A phenylalanine on a strand of the target, a bacterial DUF1835 domain-containing protein, was the landmark of this site. Its ring offered a surface for side chains to rest against, and its backbone could pair with another strand.

Target sequence: MIEIVFGESACGSLKIAQTYGKGKYRGSAVSIFMRHEDGSVPSSDEMKKAQLQAQEQERIAWENAIPLGGKSCDVYCFDMALSVGDISDNGIGEQRKNVFKKMLSVCFVEDLDYQVEEKIQKIKTTLSSVIERYVAGEEVRIWYSYNPDELCGMYWLMKQLRPLNCQTTIYLVKLPTWEYGKENTMTSKISWGEVSPSEWGNYITLQEKAEPVFLSACAMKWNQLQNENAPLRAMLNGKLQSVSEDIYDSFILREIAEQPEQFKMAIVIGNVLGKYQLGISDVWISNRIDKMLEDGVLEIIQDAPKGETNYRRILRKRMK

Starting 64-residue minibinder: KAKIYTITVEEEDGESELSIQGNSSLNAEEFEDLLDVAQKFLAKVEVEDYDSLTIRDKVRNYFR

The binder's first strand paired with the target from Ala29 to Arg35, and its first helix covered that landmark, Phe33. Its second strand lay against target Ile16, while its second helix reached Glu8 and Asp282. All structures and binding effects here were computed and would need confirming by experiment.

## Tyr5 and Asp57

Changing Tyr5 to Phe and Asp57 to Glu made predicted binding much stronger. Without the hydroxyl, the first-strand residue still paired with target Phe33 and rested against it. In the second helix, Asp57 had touched the target's like-charged Glu8, whereas Glu57 only grazed Leu104. Binder Gln21 also gained a hydrogen bond to the backbone of target Gly193. Easing charge repulsion may have helped, but neither change was tested alone. This mutant became the current lead.

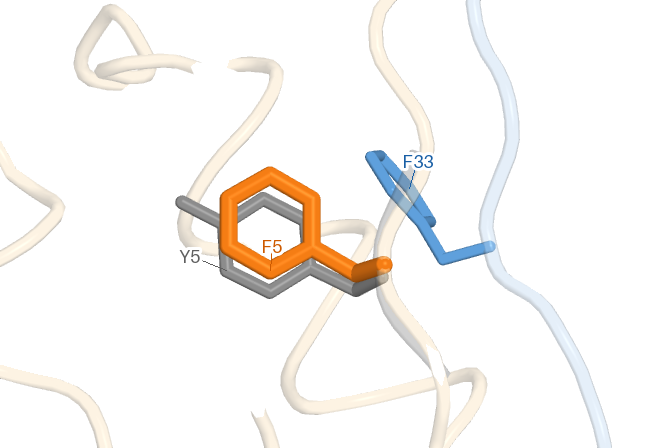
Tyr5 to Phe beside target Phe33, with the old side chain gray, the new one orange and target residues blue. The close-ups each come from a single predicted structure, whose polar contacts are dashed; only those that persist from model to model count as bonds in the text.

## Ile7

With Ile7 to His, computed binding went down sharply. The first strand stayed paired with target Ser31, and histidine even added a hydrogen bond there and contact with Phe33. However, binder Gln21 lost its bond to target Gly193. The polar ring may have fitted poorly where a branched hydrocarbon had sat, and the lead kept isoleucine.

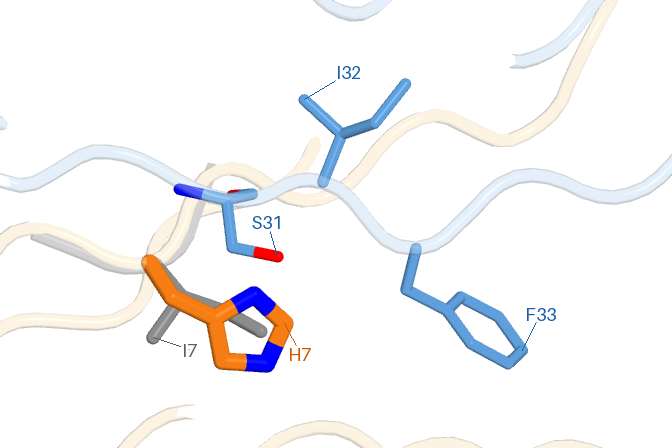
Ile7 to His near target Ser31, Ile32 and Phe33.

## Ile7, Leu34 and Phe41

The mutant combining Ile7 to Leu, Leu34 to Ser and Phe41 to Glu came out far behind in the prediction. Leu7 preserved the strand pairing, and Ser34 still touched target Phe33. In the first helix, Phe41 had covered target Ala29, Val30 and Ser31; glutamate reached only Ser31, with a hydrogen bond. Replacing nonpolar cover with polar groups plausibly hurt, though the blame could not be divided.

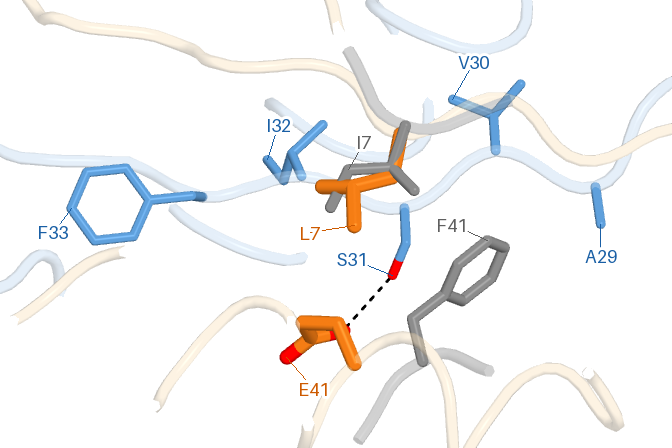
Ile7 to Leu and Phe41 to Glu along the target strand from Ala29 to Phe33.

## Ile20

Predicted binding was weaker after changing Ile20 to Thr. This second-strand isoleucine had only brushed target Ser9, and threonine made no lasting contact. Its neighbour Gln21 lost the bond to target Gly193, suggesting an indirect effect through the binder's own packing.

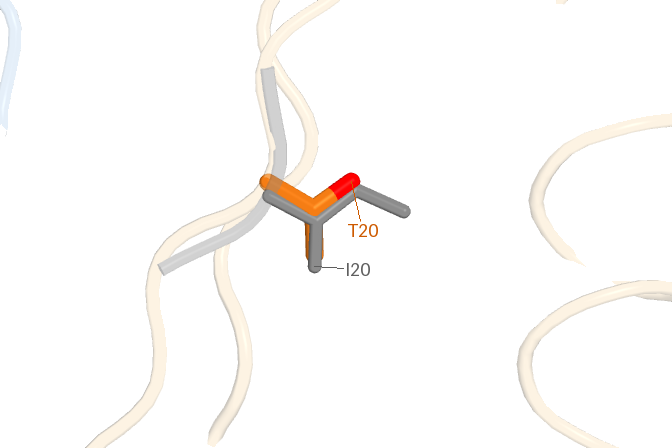
Ile20 to Thr, with no target residue near enough to be drawn.

## Leu26, Arg60 and Tyr62

Together, Leu26 to Glu, Arg60 to Ala and Tyr62 to Phe sent computed binding steeply down. Loop residue 26 left target Phe33, and in the second helix Phe62 lost tyrosine's contact with Glu194. Ala60 still touched target Asp282 but could not form arginine's salt bridge. The binder shifted on the target, perhaps because several anchors went at once.

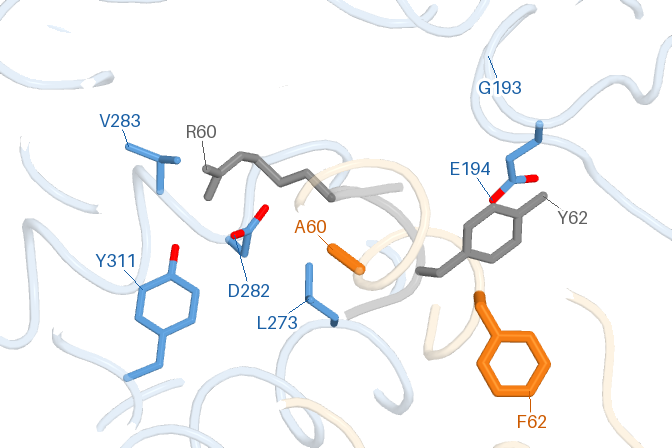
Arg60 to Ala and Tyr62 to Phe near target Glu194, Asp282 and Tyr311.

## Val37

Changing Val37 to Tyr made predicted binding stronger. From the first helix, valine had reached only target Phe33. Tyrosine kept that contact, lay against Ile32, and formed hydrogen bonds to Ser31 and the Ile32 backbone. A ring tipped with a hydroxyl seemed well suited to a strand offering both nonpolar surface and polar partners. This mutant took over as the current lead.

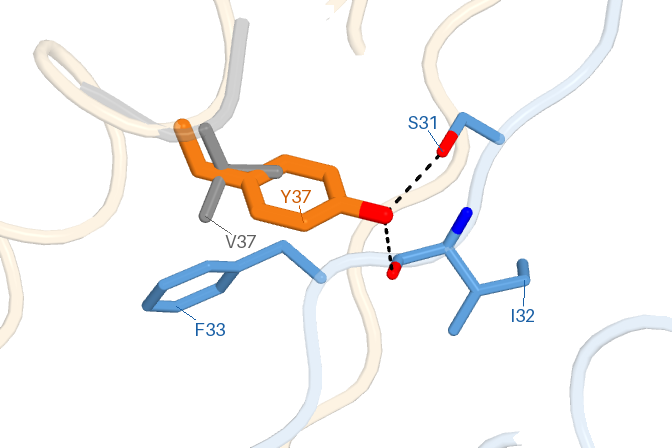
Val37 to Tyr beside target Ser31, Ile32 and Phe33.

## Ile4 and Leu26

Ile4 to Phe with Leu26 to Phe left the mutant far behind in the prediction. The rings met the same target residues as before: Ile32 and Met34 from first-strand position 4, and Phe33 from loop position 26. Binder Lys3 and Asp33 no longer rested against target Arg35. Crowding was possible, but the contacts did little to explain so large a loss.

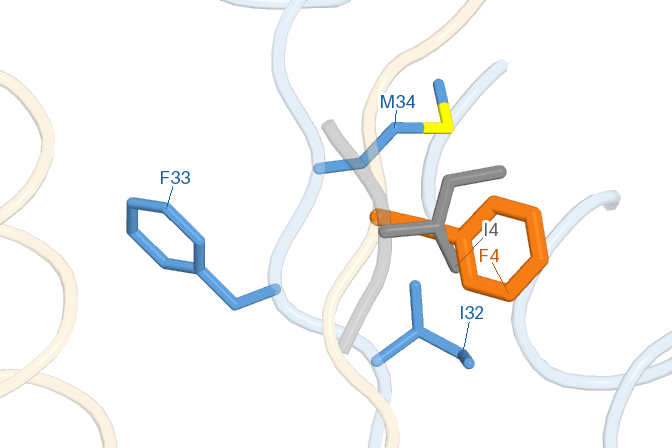
Ile4 to Phe near target Ile32, Phe33 and Met34.

## Glu17, Lys58 and Asn61

Computed binding went up with Glu17 to Leu, Lys58 to Met and Asn61 to Pro. On the second strand, Leu17 kept target Lys15 and Ile16 and added Ser72, while binder Glu15 gained a salt bridge to Lys15. In the second helix, Met58 gave up a hydrogen bond to target Glu8 but lay against both Glu8 and Ser9. Pro61 met target Ser9 and Gly193, where asparagine had touched Ile190. Closer nonpolar packing may have explained the gain, and the three changes entered the current lead together.

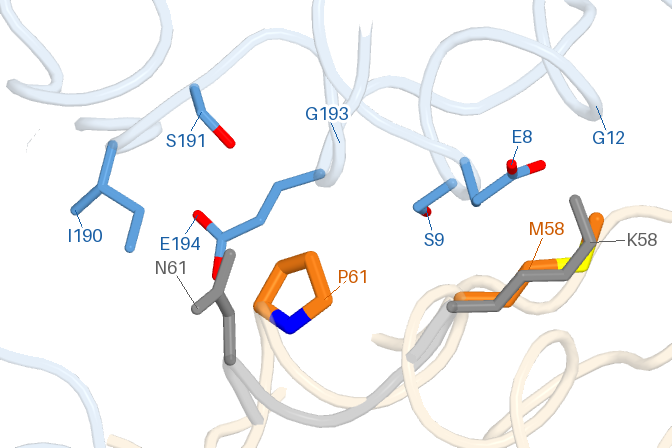
Lys58 to Met and Asn61 to Pro near target Glu8, Ser9, Ile190 and Gly193.

## Glu11, Glu30 and Leu53

Predicted binding held about level with Glu11 to Gln, Glu30 to Asp and Leu53 to Val. Position 11 lost a marginal contact with target Arg26, and Asp30 in the first helix gained a salt bridge to Arg35. In the second helix, the shorter Val53 kept target Leu104 but lost Val109. These effects may have been small or offsetting, and none of the changes was kept.

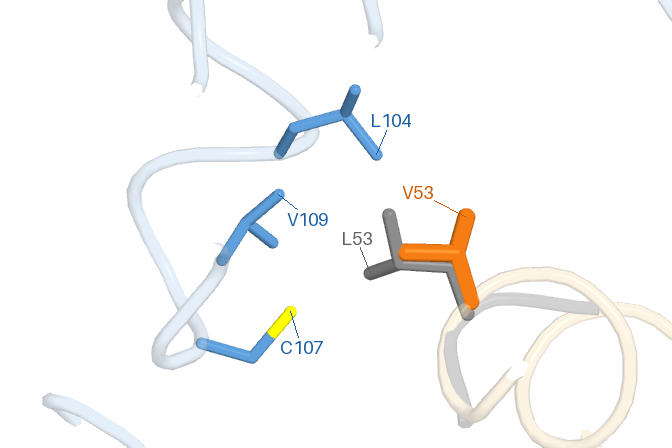
Leu53 to Val near target Leu104, Cys107 and Val109.

## Thr8, Leu34 and Tyr37

A mutant carrying Thr8 to Ile, Leu34 to Ala and Tyr37 to His came out roughly even in the prediction. First-strand Ile8 added target Glu58 to the existing Ile16 contact, and Ala34 still touched Phe33. His37 reproduced tyrosine's packing and its hydrogen bonds to target Ser31 and Ile32, suggesting that another polar ring could serve there. The lead stayed as it was.

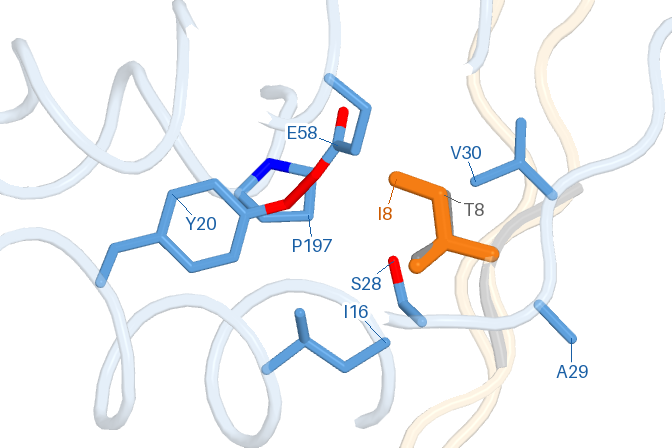
Thr8 to Ile near target Ile16, Val30 and Glu58.

## Arg56, Glu57 and Phe63

Predicted binding was much weaker with Arg56 to His, Glu57 to Phe and Phe63 to Tyr. In the second helix, position 56 moved from target Cys107 to Glu8 and Gly12, and position 57 traded packing on Glu8 for a backbone bond to Ser9. Just beyond that helix, Phe63 had nestled against target Ile269, Gly270, Leu273 and Asp282, but tyrosine found no stable contact. A hydroxyl may have been unwelcome in this largely nonpolar patch, although any of the changes could have caused the accompanying shift of the binder.

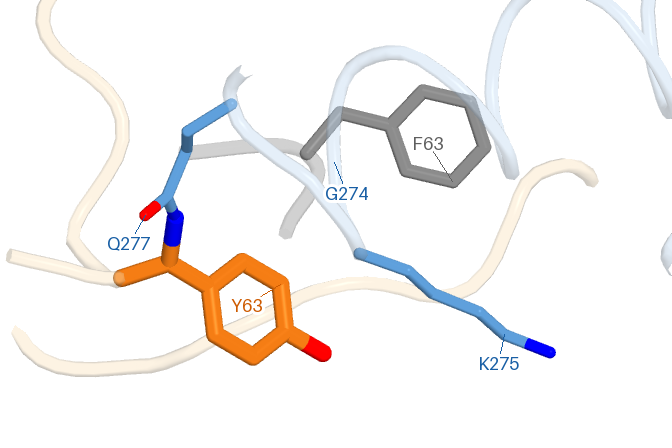
Phe63 to Tyr near target Gly274, Lys275 and Gln277, with the old binder overlaid on the new pose.

## Glu10

Changing Glu10 to Leu left computed binding essentially unchanged. This first-strand glutamate had hydrogen-bonded to target Ser28 and touched Ile16, but sat near the like-charged Glu58. Leucine gave up the bond, removed the charge and lay against target Thr19 and Ser28. The trade appeared even, and glutamate stayed.

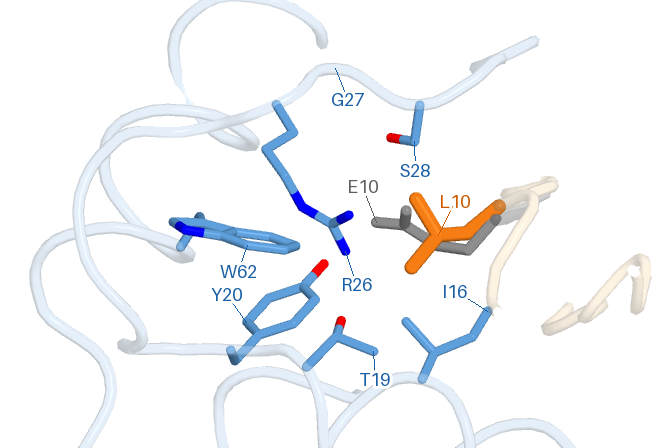
Glu10 to Leu near target Ile16, Thr19 and Ser28.

## Leu17, Leu18 and Leu34

Computed binding dropped a long way with Leu17 to Ser, Leu18 to Ile and Leu34 to Tyr. Ser17 kept only target Lys15, losing Ile16 and Ser72. Ile18 remained marginal to the interface, and Tyr34 still met target Phe33. Binder Gln21 lost its bonds to target Ser9 and Gly193. Thinner packing along the second strand was one plausible cause, and bulk at position 34 another.

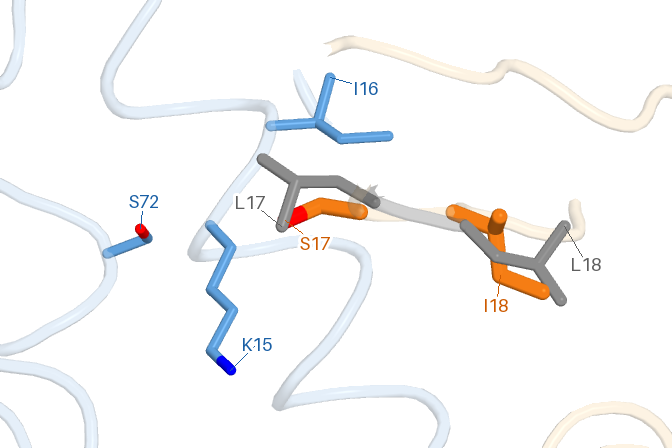
Leu17 to Ser and Leu18 to Ile near target Lys15, Ile16 and Ser72.

## Lys1, Asp33 and Tyr62

Lys1 to Arg, Asp33 to Glu and Tyr62 to Phe made little difference to predicted binding and were not adopted. The terminal residue still bonded to target Glu37 through its backbone, and Glu33 in the first helix preserved the salt bridge to Arg35. Phe62 kept contact with target Glu194 this time, hinting that the earlier loss owed more to Leu26 to Glu or Arg60 to Ala.

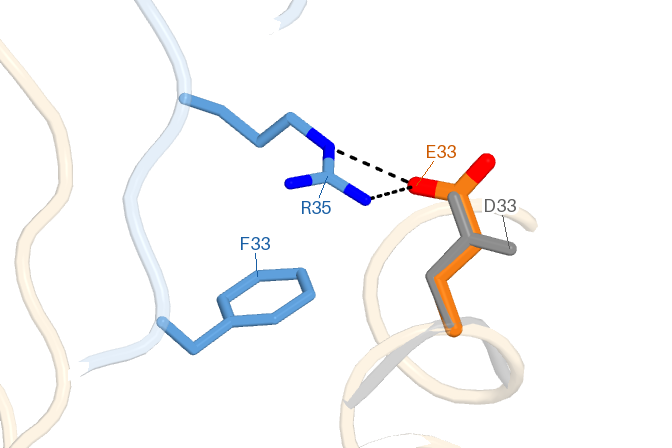
Asp33 to Glu beside target Phe33 and Arg35.

## Ile4, Ala28 and Leu34

With Ile4 to Ala, Ala28 to Pro and Leu34 to Val, the mutant came out neither ahead nor behind in the prediction. Ala4 touched target Ile32, where isoleucine had only skimmed Phe33 and Met34. In the first helix, Pro28 added target Gly270 to the Ala266 contact, and Val34 stayed on Phe33. Smaller side chains seemed adequate at positions 4 and 34, but the lead was retained.

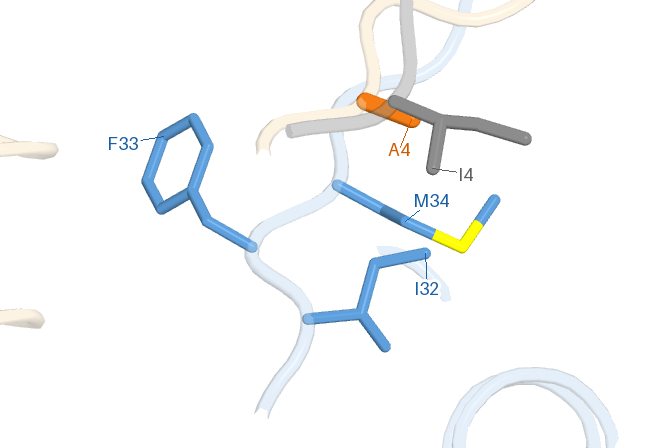
Ile4 to Ala near target Ile32, Phe33 and Met34.

## What the target wanted

The best design carried Tyr5 to Phe, Glu17 to Leu, Val37 to Tyr, Asp57 to Glu, Lys58 to Met and Asn61 to Pro. Its predicted binding was much stronger than that of the starting design.

Final sequence: KAKIFTITVEEEDGESLLSIQGNSSLNAEEFEDLLDYAQKFLAKVEVEDYDSLTIREMVRPYFR

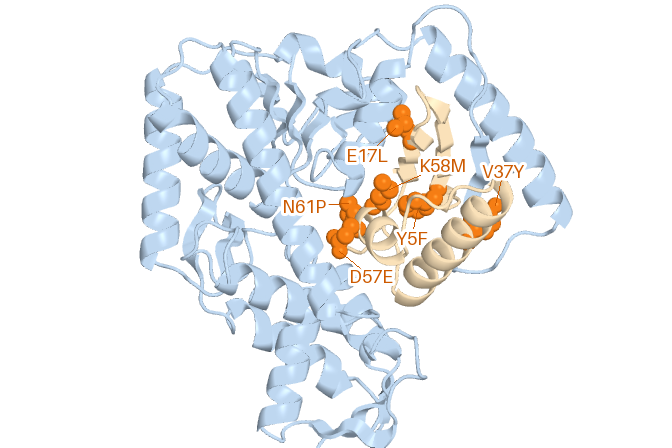
The whole final complex, with the target pale blue, the binder pale orange and side chains that differ from the start as orange spheres.

The predictions favored backbone pairing from binder positions 3, 5, 7 and 9 along the target's Ala29 to Arg35 strand, with isoleucine at 7 and a hydrogen-bonding ring at 37. Less certainly, since these changes came in groups, they favored phenylalanine at 5, 41 and 63, leucine at 17 and 26, methionine at 58 and proline at 61. The best design also held an acid at 33 against target Arg35, Arg60 against target Asp282, and Gln21 bonded to target Gly193, with Ile20 apparently supporting it. Position 10 accepted either glutamate or leucine, and position 34 tolerated small aliphatic residues.

The predictions argued against histidine at 7 and threonine at 20 and, more tentatively, against extra bulk at 4, 26 and 34 or polar replacements at 17, 26, 41 and 63. An added hydrogen bond or salt bridge did not by itself ensure better computed binding.